Designing an antibody Fv against a biotin carboxyl carrier protein

The target is the biotin carboxyl carrier protein subunit of Bradyrhizobium acetyl-CoA carboxylase.

Target sequence: MLMVETRIVAELSGRIISLSVGVGDKVGEGQEVAVVEAMKMEIPLASPVSGVVVGVFCQPDEMVSEGAPILSIKFASEEGSHDA

Starting VH and VL, each numbered sequentially along its chain: VH: QVQLVQSGAEVKKPGSSVKVSCKASGGSISEFAIGWVRQAPGQGLEWVGSVISIFGITNYARKFQGRVTITADKSSNIAYMELTSLRFEDTAVYYCARLNAIKEGNRIHAEPDDDNVWGQGTTVTVSS VL: QSALTQPPSASGSPGQSVTISCTGTYNDVGFLYYVSWYQQHAGKVPKLMIFEATKRPSGVPDRFSGSKSGNTASLTVSGLQAEDEADYYCSSFVTSLDELVFGGGTKLTVL

Computed backbone of the complex, before any changes:
Amino acid sequence: MLMVETRIVAELSGRIISLSVGVGDKVGEGQEVAVVEAMKMEIPLASPVSGVVVGVFCQPDEMVSEGAPILSIKFASEEGSHDA
Amino acid sequence: QVQLVQSGAEVKKPGSSVKVSCKASGGSISEFAIGWVRQAPGQGLEWVGSVISIFGITNYARKFQGRVTITADKSSNIAYMELTSLRFEDTAVYYCARLNAIKEGNRIHAEPDDDNVWGQGTTVTVSS
Amino acid sequence: QSALTQPPSASGSPGQSVTISCTGTYNDVGFLYYVSWYQQHAGKVPKLMIFEATKRPSGVPDRFSGSKSGNTASLTVSGLQAEDEADYYCSSFVTSLDELVFGGGTKLTVL
């Protein structure tokens, strides 16, 4: 099983507006998974990979610091191996 | 289910080297990371380093930087930890353990997850 | 010294709860979310009890729980039993050091 856990972190300190996925959900590359408010802007976060959500580290309305984890997604690989 | 079996006990002289093996079965070592932990007699656990073989990525604790090399051979399904310039304080039990590969931006490293598998340990004794 | 500080010992009587702390010496945001806890009985291989701060691996009793607040992670063992007597270690990847670190360990005694 070739699985890599990709962590999606806050790029800036902000507030979690919404989470559109939960643990066990399948996601596609580019799929919006969260929205963070920073600098009075709503910043959508997209999954960088196709995979399955395996971690949710925050809740809506929670304040998060720059670098704080929001979600993690395990790769589902069709090729049997995966280079970063 | 993955199992990790380590090589047997070693007695070494100061200044020499030791290479401990960790053979995986029930899964390929290219499917996970391998970490190395040691424990000196009566002391706590200490990370030595790790390898994520599929990416060719190693991480060494600063204490061991320059003296440790951690490798993995996919064809034999064996990971190795080699420690050089041995000192008396390197006397310890050395464990290998399965770790999870983590990607965060451009950084890739290893951490534990719920697939907790450890080798049985290899006692390395450094004495003159 | 370790970047993670644990008390050297803790104790409780059967049926009580004990909390073991793990405090980071660095302001590392990831520490609070990714700390692991290991149990080690004398002469045995360490066993993972908690990962990602609060998650229990399959087969670990729910009387073991992890929590976090501020710069401190905690392991709570409720309903203490004799077999809980062991050494307990926290561990985390410390991004400022770019390495995995163990705390110094806590010897838990069941009275």
């Amino acid at each position: 099983m070739l699985m890599v856990e990709t962590r999606i972190v806050a790029e800036l300190s902000g507030r979690i507006i919404s989470l559109s996925v939960g643990v066990g959900d399948k996601v596609g590359e580019g799929q919006e998974v969260a929205v963070v408010e920073a600098m009075k802007m709503e910043i959508p976060l997209a999954s960088p990979v196709s995979g399955v959500v395996v971690g949710v580290f925050c809740q809506p309305d929670e304040m998060v610091s720059e670098g704080a984890p929001i979600l993690s997604i395990k790769f589902a690989s069709e090729e049997g191996s995966h280079d970063a | 289910q993955v199992q990790l079996v380590q090589s047997g006990a070693e007695v070494k002289k100061p200044g020499s080297s030791v290479k401990v093996s960790c053979k995986a079965s029930g899964g390929s070592i290219s499917e996970f990371a391998i970490g190395w932990v040691r424990q000196a007699p009566g002391q706590g656990l200490e990370w030595v380093g790790s390898v994520i073989s599929i990416f060719g990525i190693t991480n060494y604790a600063r204490k061991f930087q320059g003296r440790v090399t951690i490798t993995a051979d996919k064809s034999s399904n064996i990971a190795y930890m080699e420690l050089t310039s041995l000192r008396f304080e390197d006397t310890a039990v050395y464990y290998c353990a399965r770790l999870n590969a983590i990607k965060e931006g451009n950084r890739i490293h290893a951490e534990p997850d719920d697939d907790n598998v450890w080798g049985q340990g290899t006692t390395v004794t450094v004495s003159s | 010294q370790s970047a993670l500080t644990q008390p050297p010992s803790a104790s409780g009587s059967p049926g009580q709860s004990v909390t073991i702390s793990c405090t980071g010496t660095y302001n590392d945001v990831g520490f609070l979310y990714y700390v692991s806890w290991y149990q080690q009985h004398a002469g045995k291989v360490p066993k993972l009890m908690i990962f990602e701060a609060t998650k229990r691996p399959s087969g670990v009793p729910d009387r073991f729980s992890g929590s976090k607040s501020g710069n401190t992670a905690s392991l709570t063992v409720s309903g203490l039993q004799a077999e809980d007597e062991a050494d307990y270690y926290c561990s985390s990847f410390v991004t400022s050091l770019d390495e995995l670190v163990f705390g110094g360990g806590t010897k838990l005694t069941v009275l």

All structures and effects on binding described here are computed predictions, not measurements.

What happens when VH phenylalanine 55 to leucine, VH glutamate 111 to tryptophan and VL tyrosine 33 to methionine are combined? The predicted loss is large, and the starting design remains the incumbent. Originally, VH Phe55 touches target Val4 and His82, VH Glu111 forms a salt bridge with target Arg7, and VL Tyr33 lies against target Phe57 and Pro69. The variant cannot be placed reliably, so its contacts are unknown and no single mutation can be blamed.

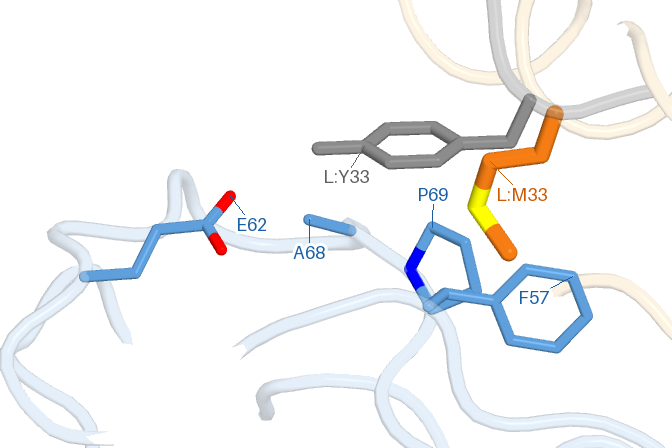
VL tyrosine 33 to methionine, overlaid on the earlier pose, with the old side chain gray, the new orange, and target Phe57, Glu62, Ala68 and Pro69 blue. Only one of the repeated predictions is pictured each time, with dashes for its possible hydrogen bonds; the discussion ignores those that don't recur across predictions.

How does VH isoleucine 54 to phenylalanine fare? The modelled interface improves, and this variant becomes the incumbent. In CDR-H2, Ile54 reaches only target Leu2, whereas Phe54 also meets target Met1, Ser77, Glu78 and Glu79. The broad ring probably helps by bridging the two ends of the target chain.

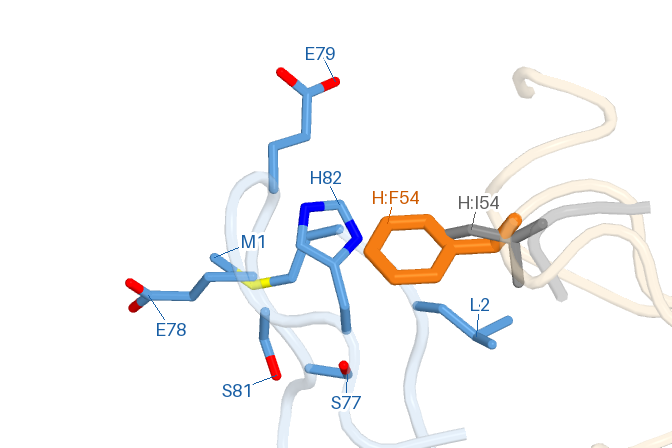
VH isoleucine 54 to phenylalanine, with target Met1, Leu2, Ser77, Glu78 and Glu79.

What follows from VH glutamate 31 to aspartate? The score is essentially unchanged, and the incumbent stays. Glu31, in CDR-H1, grazes target Met1 and Leu2, while the shorter aspartate hydrogen-bonds to the Met1 backbone. A bond to a chain end may be worth little alone.

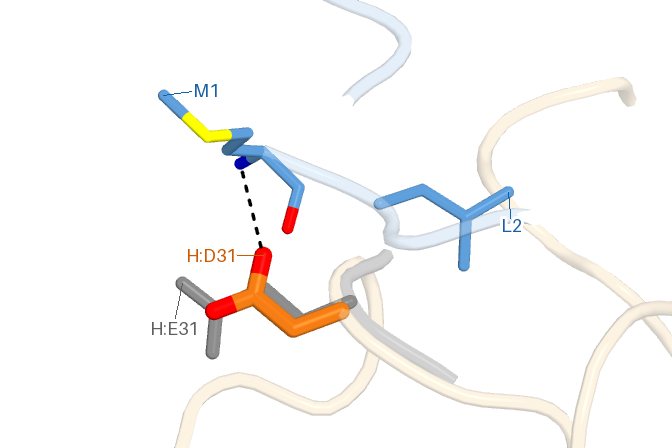
VH glutamate 31 to aspartate, beside target Met1 and Leu2.

Does VH phenylalanine 55 to methionine make a difference? The calculation shows no clear preference, so Phe55 is retained. Its ring contacts target Leu2, Val4 and Ala84, while methionine only brushes Val4. VH Phe54 also loses contacts, although VH Ala101 gains one with target Val4. The contacts do not explain the even result.

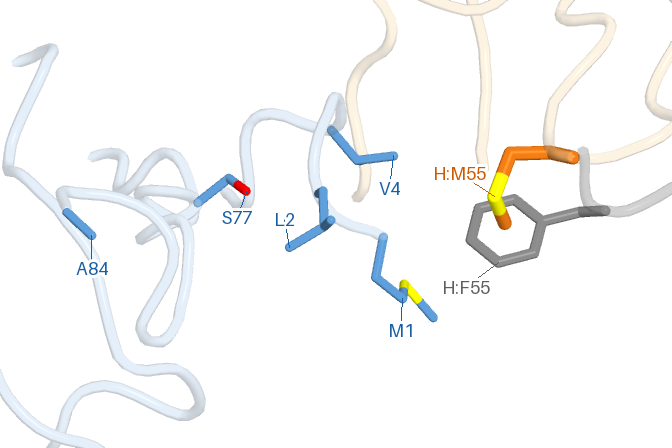
VH phenylalanine 55 to methionine, with target Leu2, Val4 and Ala84.

What does VL tyrosine 34 to phenylalanine do? It brings a predicted gain and joins the incumbent. Either ring at this CDR-L1 position rests against target Arg7, Phe57 and Pro69, so the contacts offer no explanation. Possibly the tyrosine hydroxyl sheds water here without finding a hydrogen-bond partner, a cost phenylalanine avoids.

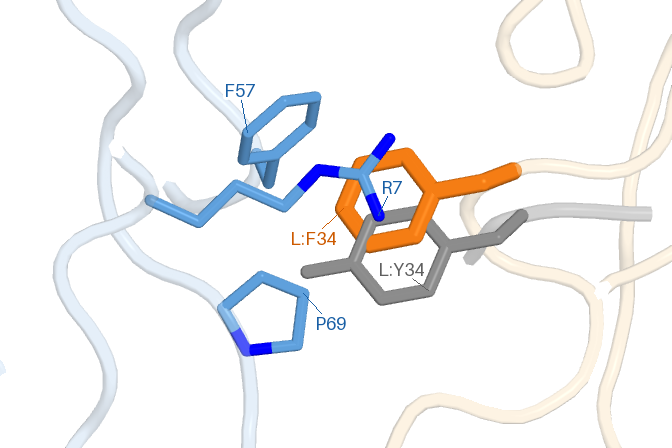
VL tyrosine 34 to phenylalanine, with target Arg7, Phe57 and Pro69.

How does the complex respond to VH isoleucine 102 to leucine? The mutation is predicted to destabilize it greatly and is dropped. Both isomers contact target Glu5 and Arg7 from CDR-H3, leaving the cause uncertain. The flanking residues hydrogen-bond to the backbone of that target strand, and beta-branched isoleucine may better support the extended shape this pairing requires.

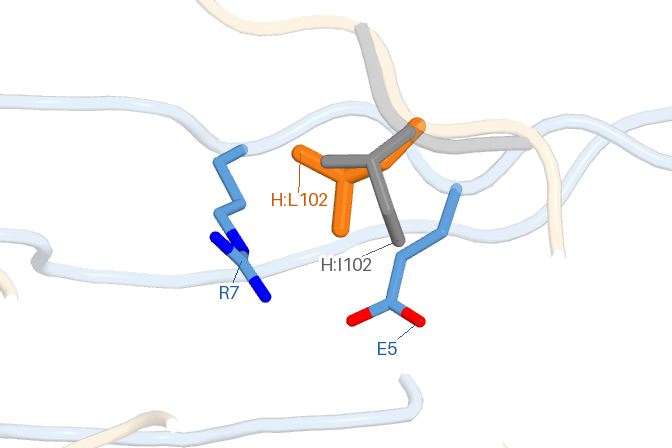
VH isoleucine 102 to leucine, beside target Glu5 and Arg7.

What about VH isoleucine 29 to phenylalanine? It is inferior by the score, so Ile29 stays. Neither residue consistently touches the target, yet VH Phe54 loses target Ser77 and VH Ala101 loses target Leu2. The bulkier ring may reshape CDR-H1 and nudge neighbouring loops.

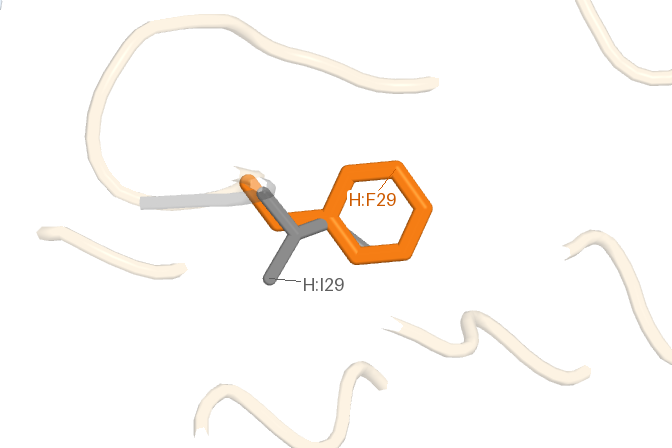
VH isoleucine 29 to phenylalanine, with no target residue near enough to draw.

Where does VH alanine 101 to aspartate lead? The modelled interface deteriorates, and alanine is kept. The backbone hydrogen bond to target Glu5 survives, but the residue trades contact with target Leu2 for Val4. VH Phe55 also loses target Leu2, and VH Phe54 loses target Ser77. A carboxylate probably suits these hydrophobic surroundings poorly.

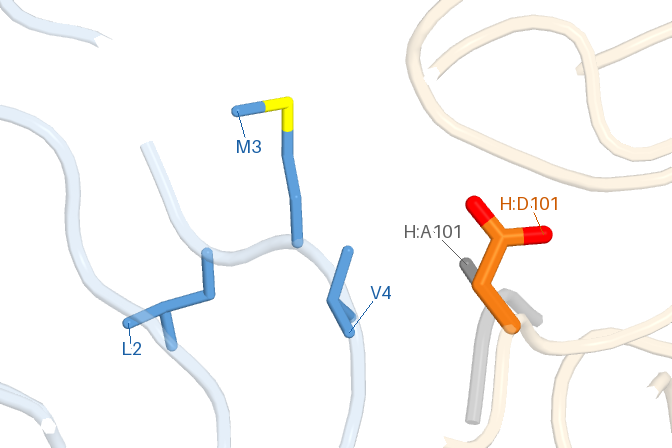
VH alanine 101 to aspartate, with target Leu2, Met3 and Val4.

What is the effect of VH phenylalanine 32 to leucine? It is disfavored by the calculation and set aside. Both side chains only skim target Leu2, but VL Lys55 loses its hydrogen bond to the target Val54 backbone. The ring may therefore act indirectly, supporting the loops that set the binding pose.

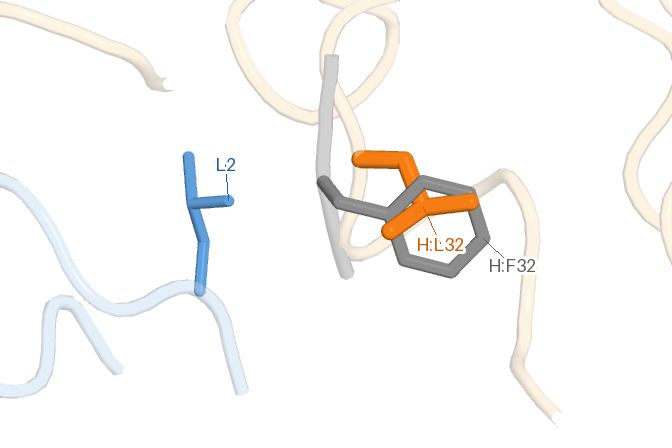
VH phenylalanine 32 to leucine, near target Leu2.

How does a round combining VH glutamate 31 to aspartate, asparagine 100 to arginine and lysine 103 to arginine turn out? It is predicted to stabilize the complex, and all three mutations enter the incumbent. Asp31 turns glancing contacts into closer packing with target Met1 and a hydrogen bond to its backbone. Arg100 replaces a hydrogen bond to target Glu5 with a salt bridge, though it approaches the like-charged target Arg7. Arg103 preserves the backbone bonds to target Glu5 and Arg7 and adds contact with Thr6.

These changes apparently outweigh losing the salt bridge from VH Asp113 to target Lys74 and the bond from VL Lys55 to target Val54. Asp31 was neutral alone, which points toward the arginines, but neither is tested separately.

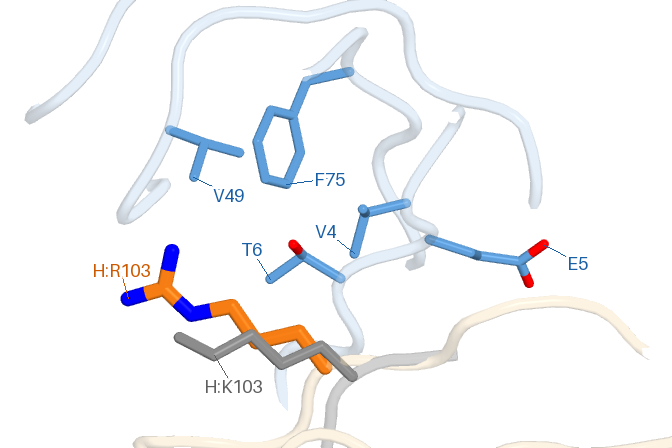
VH lysine 103 to arginine, with target Val4, Glu5, Thr6, Val49 and Phe75.

What does VH phenylalanine 54 to isoleucine do in this background? The reversal gives a predicted loss, so Phe54 remains. Contacts with target Leu2, Ser77 and Glu79 give way to a faint touch on Met1, and VH Ala101 loses target Leu2. This supports the inference that the ring's reach matters.

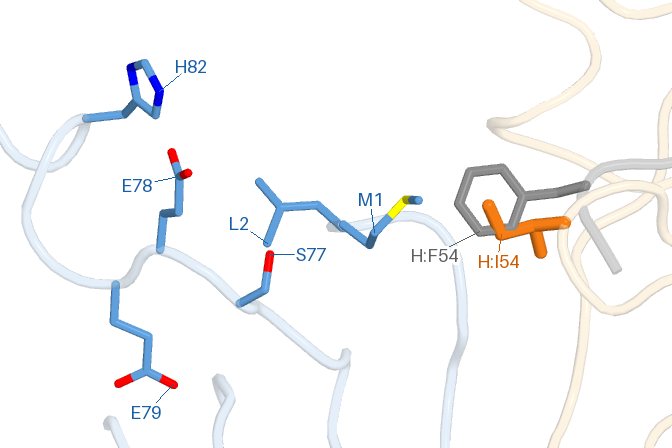
VH phenylalanine 54 to isoleucine, with target Met1, Leu2, Ser77 and Glu79.

What comes of VH phenylalanine 55 to leucine, asparagine 106 to proline and aspartate 115 to arginine together? The variant is inferior by the score and is discarded. Leu55 gives up target Leu2 and scarcely reaches Val4, while position 106 has no stable contact either way. Arg115, replacing an unengaged aspartate, brings positive charge near target Lys74. Repulsion and thinner packing are both plausible causes.

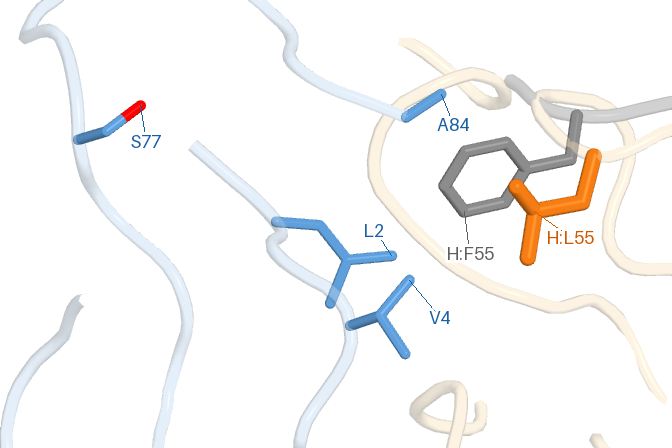
VH phenylalanine 55 to leucine, with target Leu2, Val4, Ser77 and Ala84.

How do VH phenylalanine 54 to leucine, VH arginine 103 to isoleucine and VL phenylalanine 34 to tyrosine fare as a set? The modelled interface deteriorates, and the incumbent stands. Leu54 loses target Ser77 and Glu79 and only grazes Leu2 and Val4. Ile103 keeps the backbone bonds but exchanges target Thr6 for Val4, and Tyr34 keeps the same partners. VH Asp31 shifts its hydrogen bond from target Met1 to Met3. Earlier rounds cast suspicion on VH 54 and VL 34, leaving the effect of Ile103 unknown.

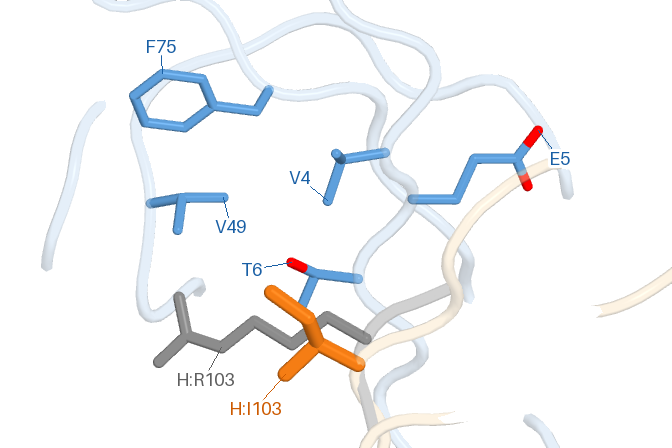
VH arginine 103 to isoleucine, with target Val4, Glu5 and Thr6.

What if VH phenylalanine 55 to leucine and VH asparagine 106 to proline accompany VL glycine 30 to arginine? The result is about level with the incumbent, which stays. Leu55 holds target Leu2 but loses Val4, and position 106 remains unengaged. Arg30 approaches the like-charged target Arg7, where glycine made no lasting contact, while VH Glu104 leaves target Val9 and forms a salt bridge with Arg7. This hints that VH Arg115 caused the earlier loss, although Arg30 could be compensating here.

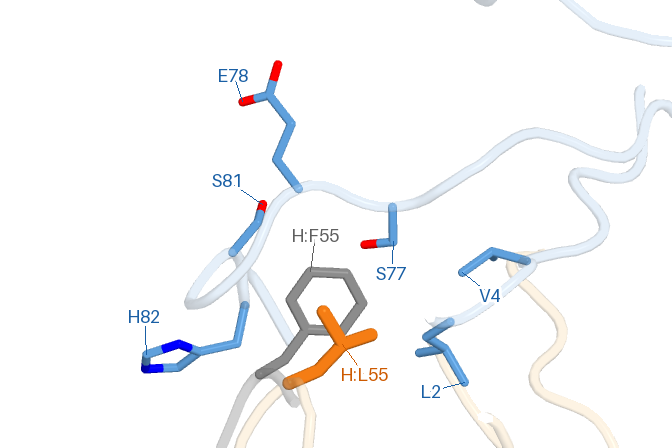
VH phenylalanine 55 to leucine, with target Leu2, Val4, Ser77 and His82.

What results from VH alanine 101 to serine, VH isoleucine 102 to leucine and VL valine 29 to methionine? The combination is strongly disfavored by the calculation and is rejected. Ser101 keeps target Leu2 but loses Val4 and the backbone bond to Glu5. Leu102 still meets target Glu5 and Arg7, and Met29 retains target Ala68 but not Gly67. Leu102 alone gave a large predicted loss and may suffice to explain this one.

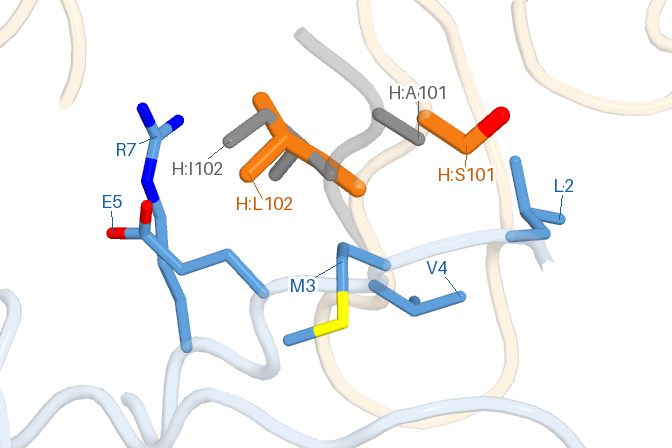
VH alanine 101 to serine and isoleucine 102 to leucine, with target Leu2, Val4, Glu5 and Arg7.

The best design overall carries VH Asp31, Phe54, Arg100 and Arg103 with VL Phe34. It is far superior to the start by the score, and its interface is confidently predicted.

Final sequence: VH: QVQLVQSGAEVKKPGSSVKVSCKASGGSISDFAIGWVRQAPGQGLEWVGSVISFFGITNYARKFQGRVTITADKSSNIAYMELTSLRFEDTAVYYCARLRAIREGNRIHAEPDDDNVWGQGTTVTVSS VL: QSALTQPPSASGSPGQSVTISCTGTYNDVGFLYFVSWYQQHAGKVPKLMIFEATKRPSGVPDRFSGSKSGNTASLTVSGLQAEDEADYYCSSFVTSLDELVFGGGTKLTVL

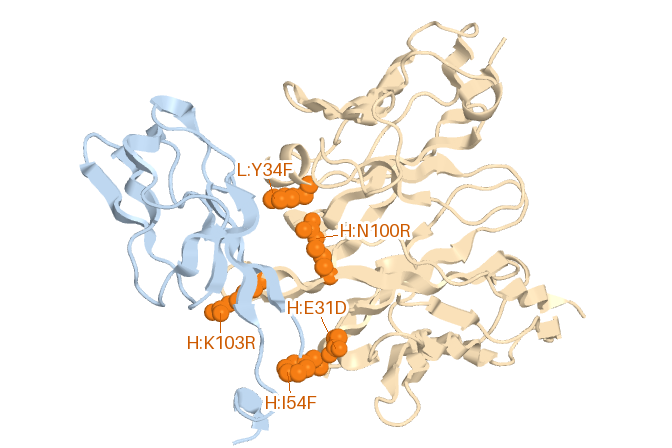
The final complex, with the target pale blue, the binder pale orange and the mutated side chains as orange spheres.

Against this target, the predictions favor a CDR-H3 that pairs its backbone with target Glu5 and Arg7 through VH 101 and 103. They prefer small, nonpolar alanine at VH 101 and beta-branched isoleucine at 102. Arginines at VH 100 and 103 are favored as a group with Asp31, while VH Glu111 supplies a countercharge for target Arg7.

Around that strand, the predictions favor aromatic rings: VH Phe54 spanning target Leu2, Ser77 and Glu79, and VL Phe34 beside VL Tyr33 against target Phe57 and Pro69. VH 55 is more forgiving and tolerates methionine. The changes to avoid are leucine at VH 102, aspartate at VH 101, aliphatic replacements at VH 54, and phenylalanine at VH 29 or leucine at VH 32, positions that matter in the models despite little direct contact.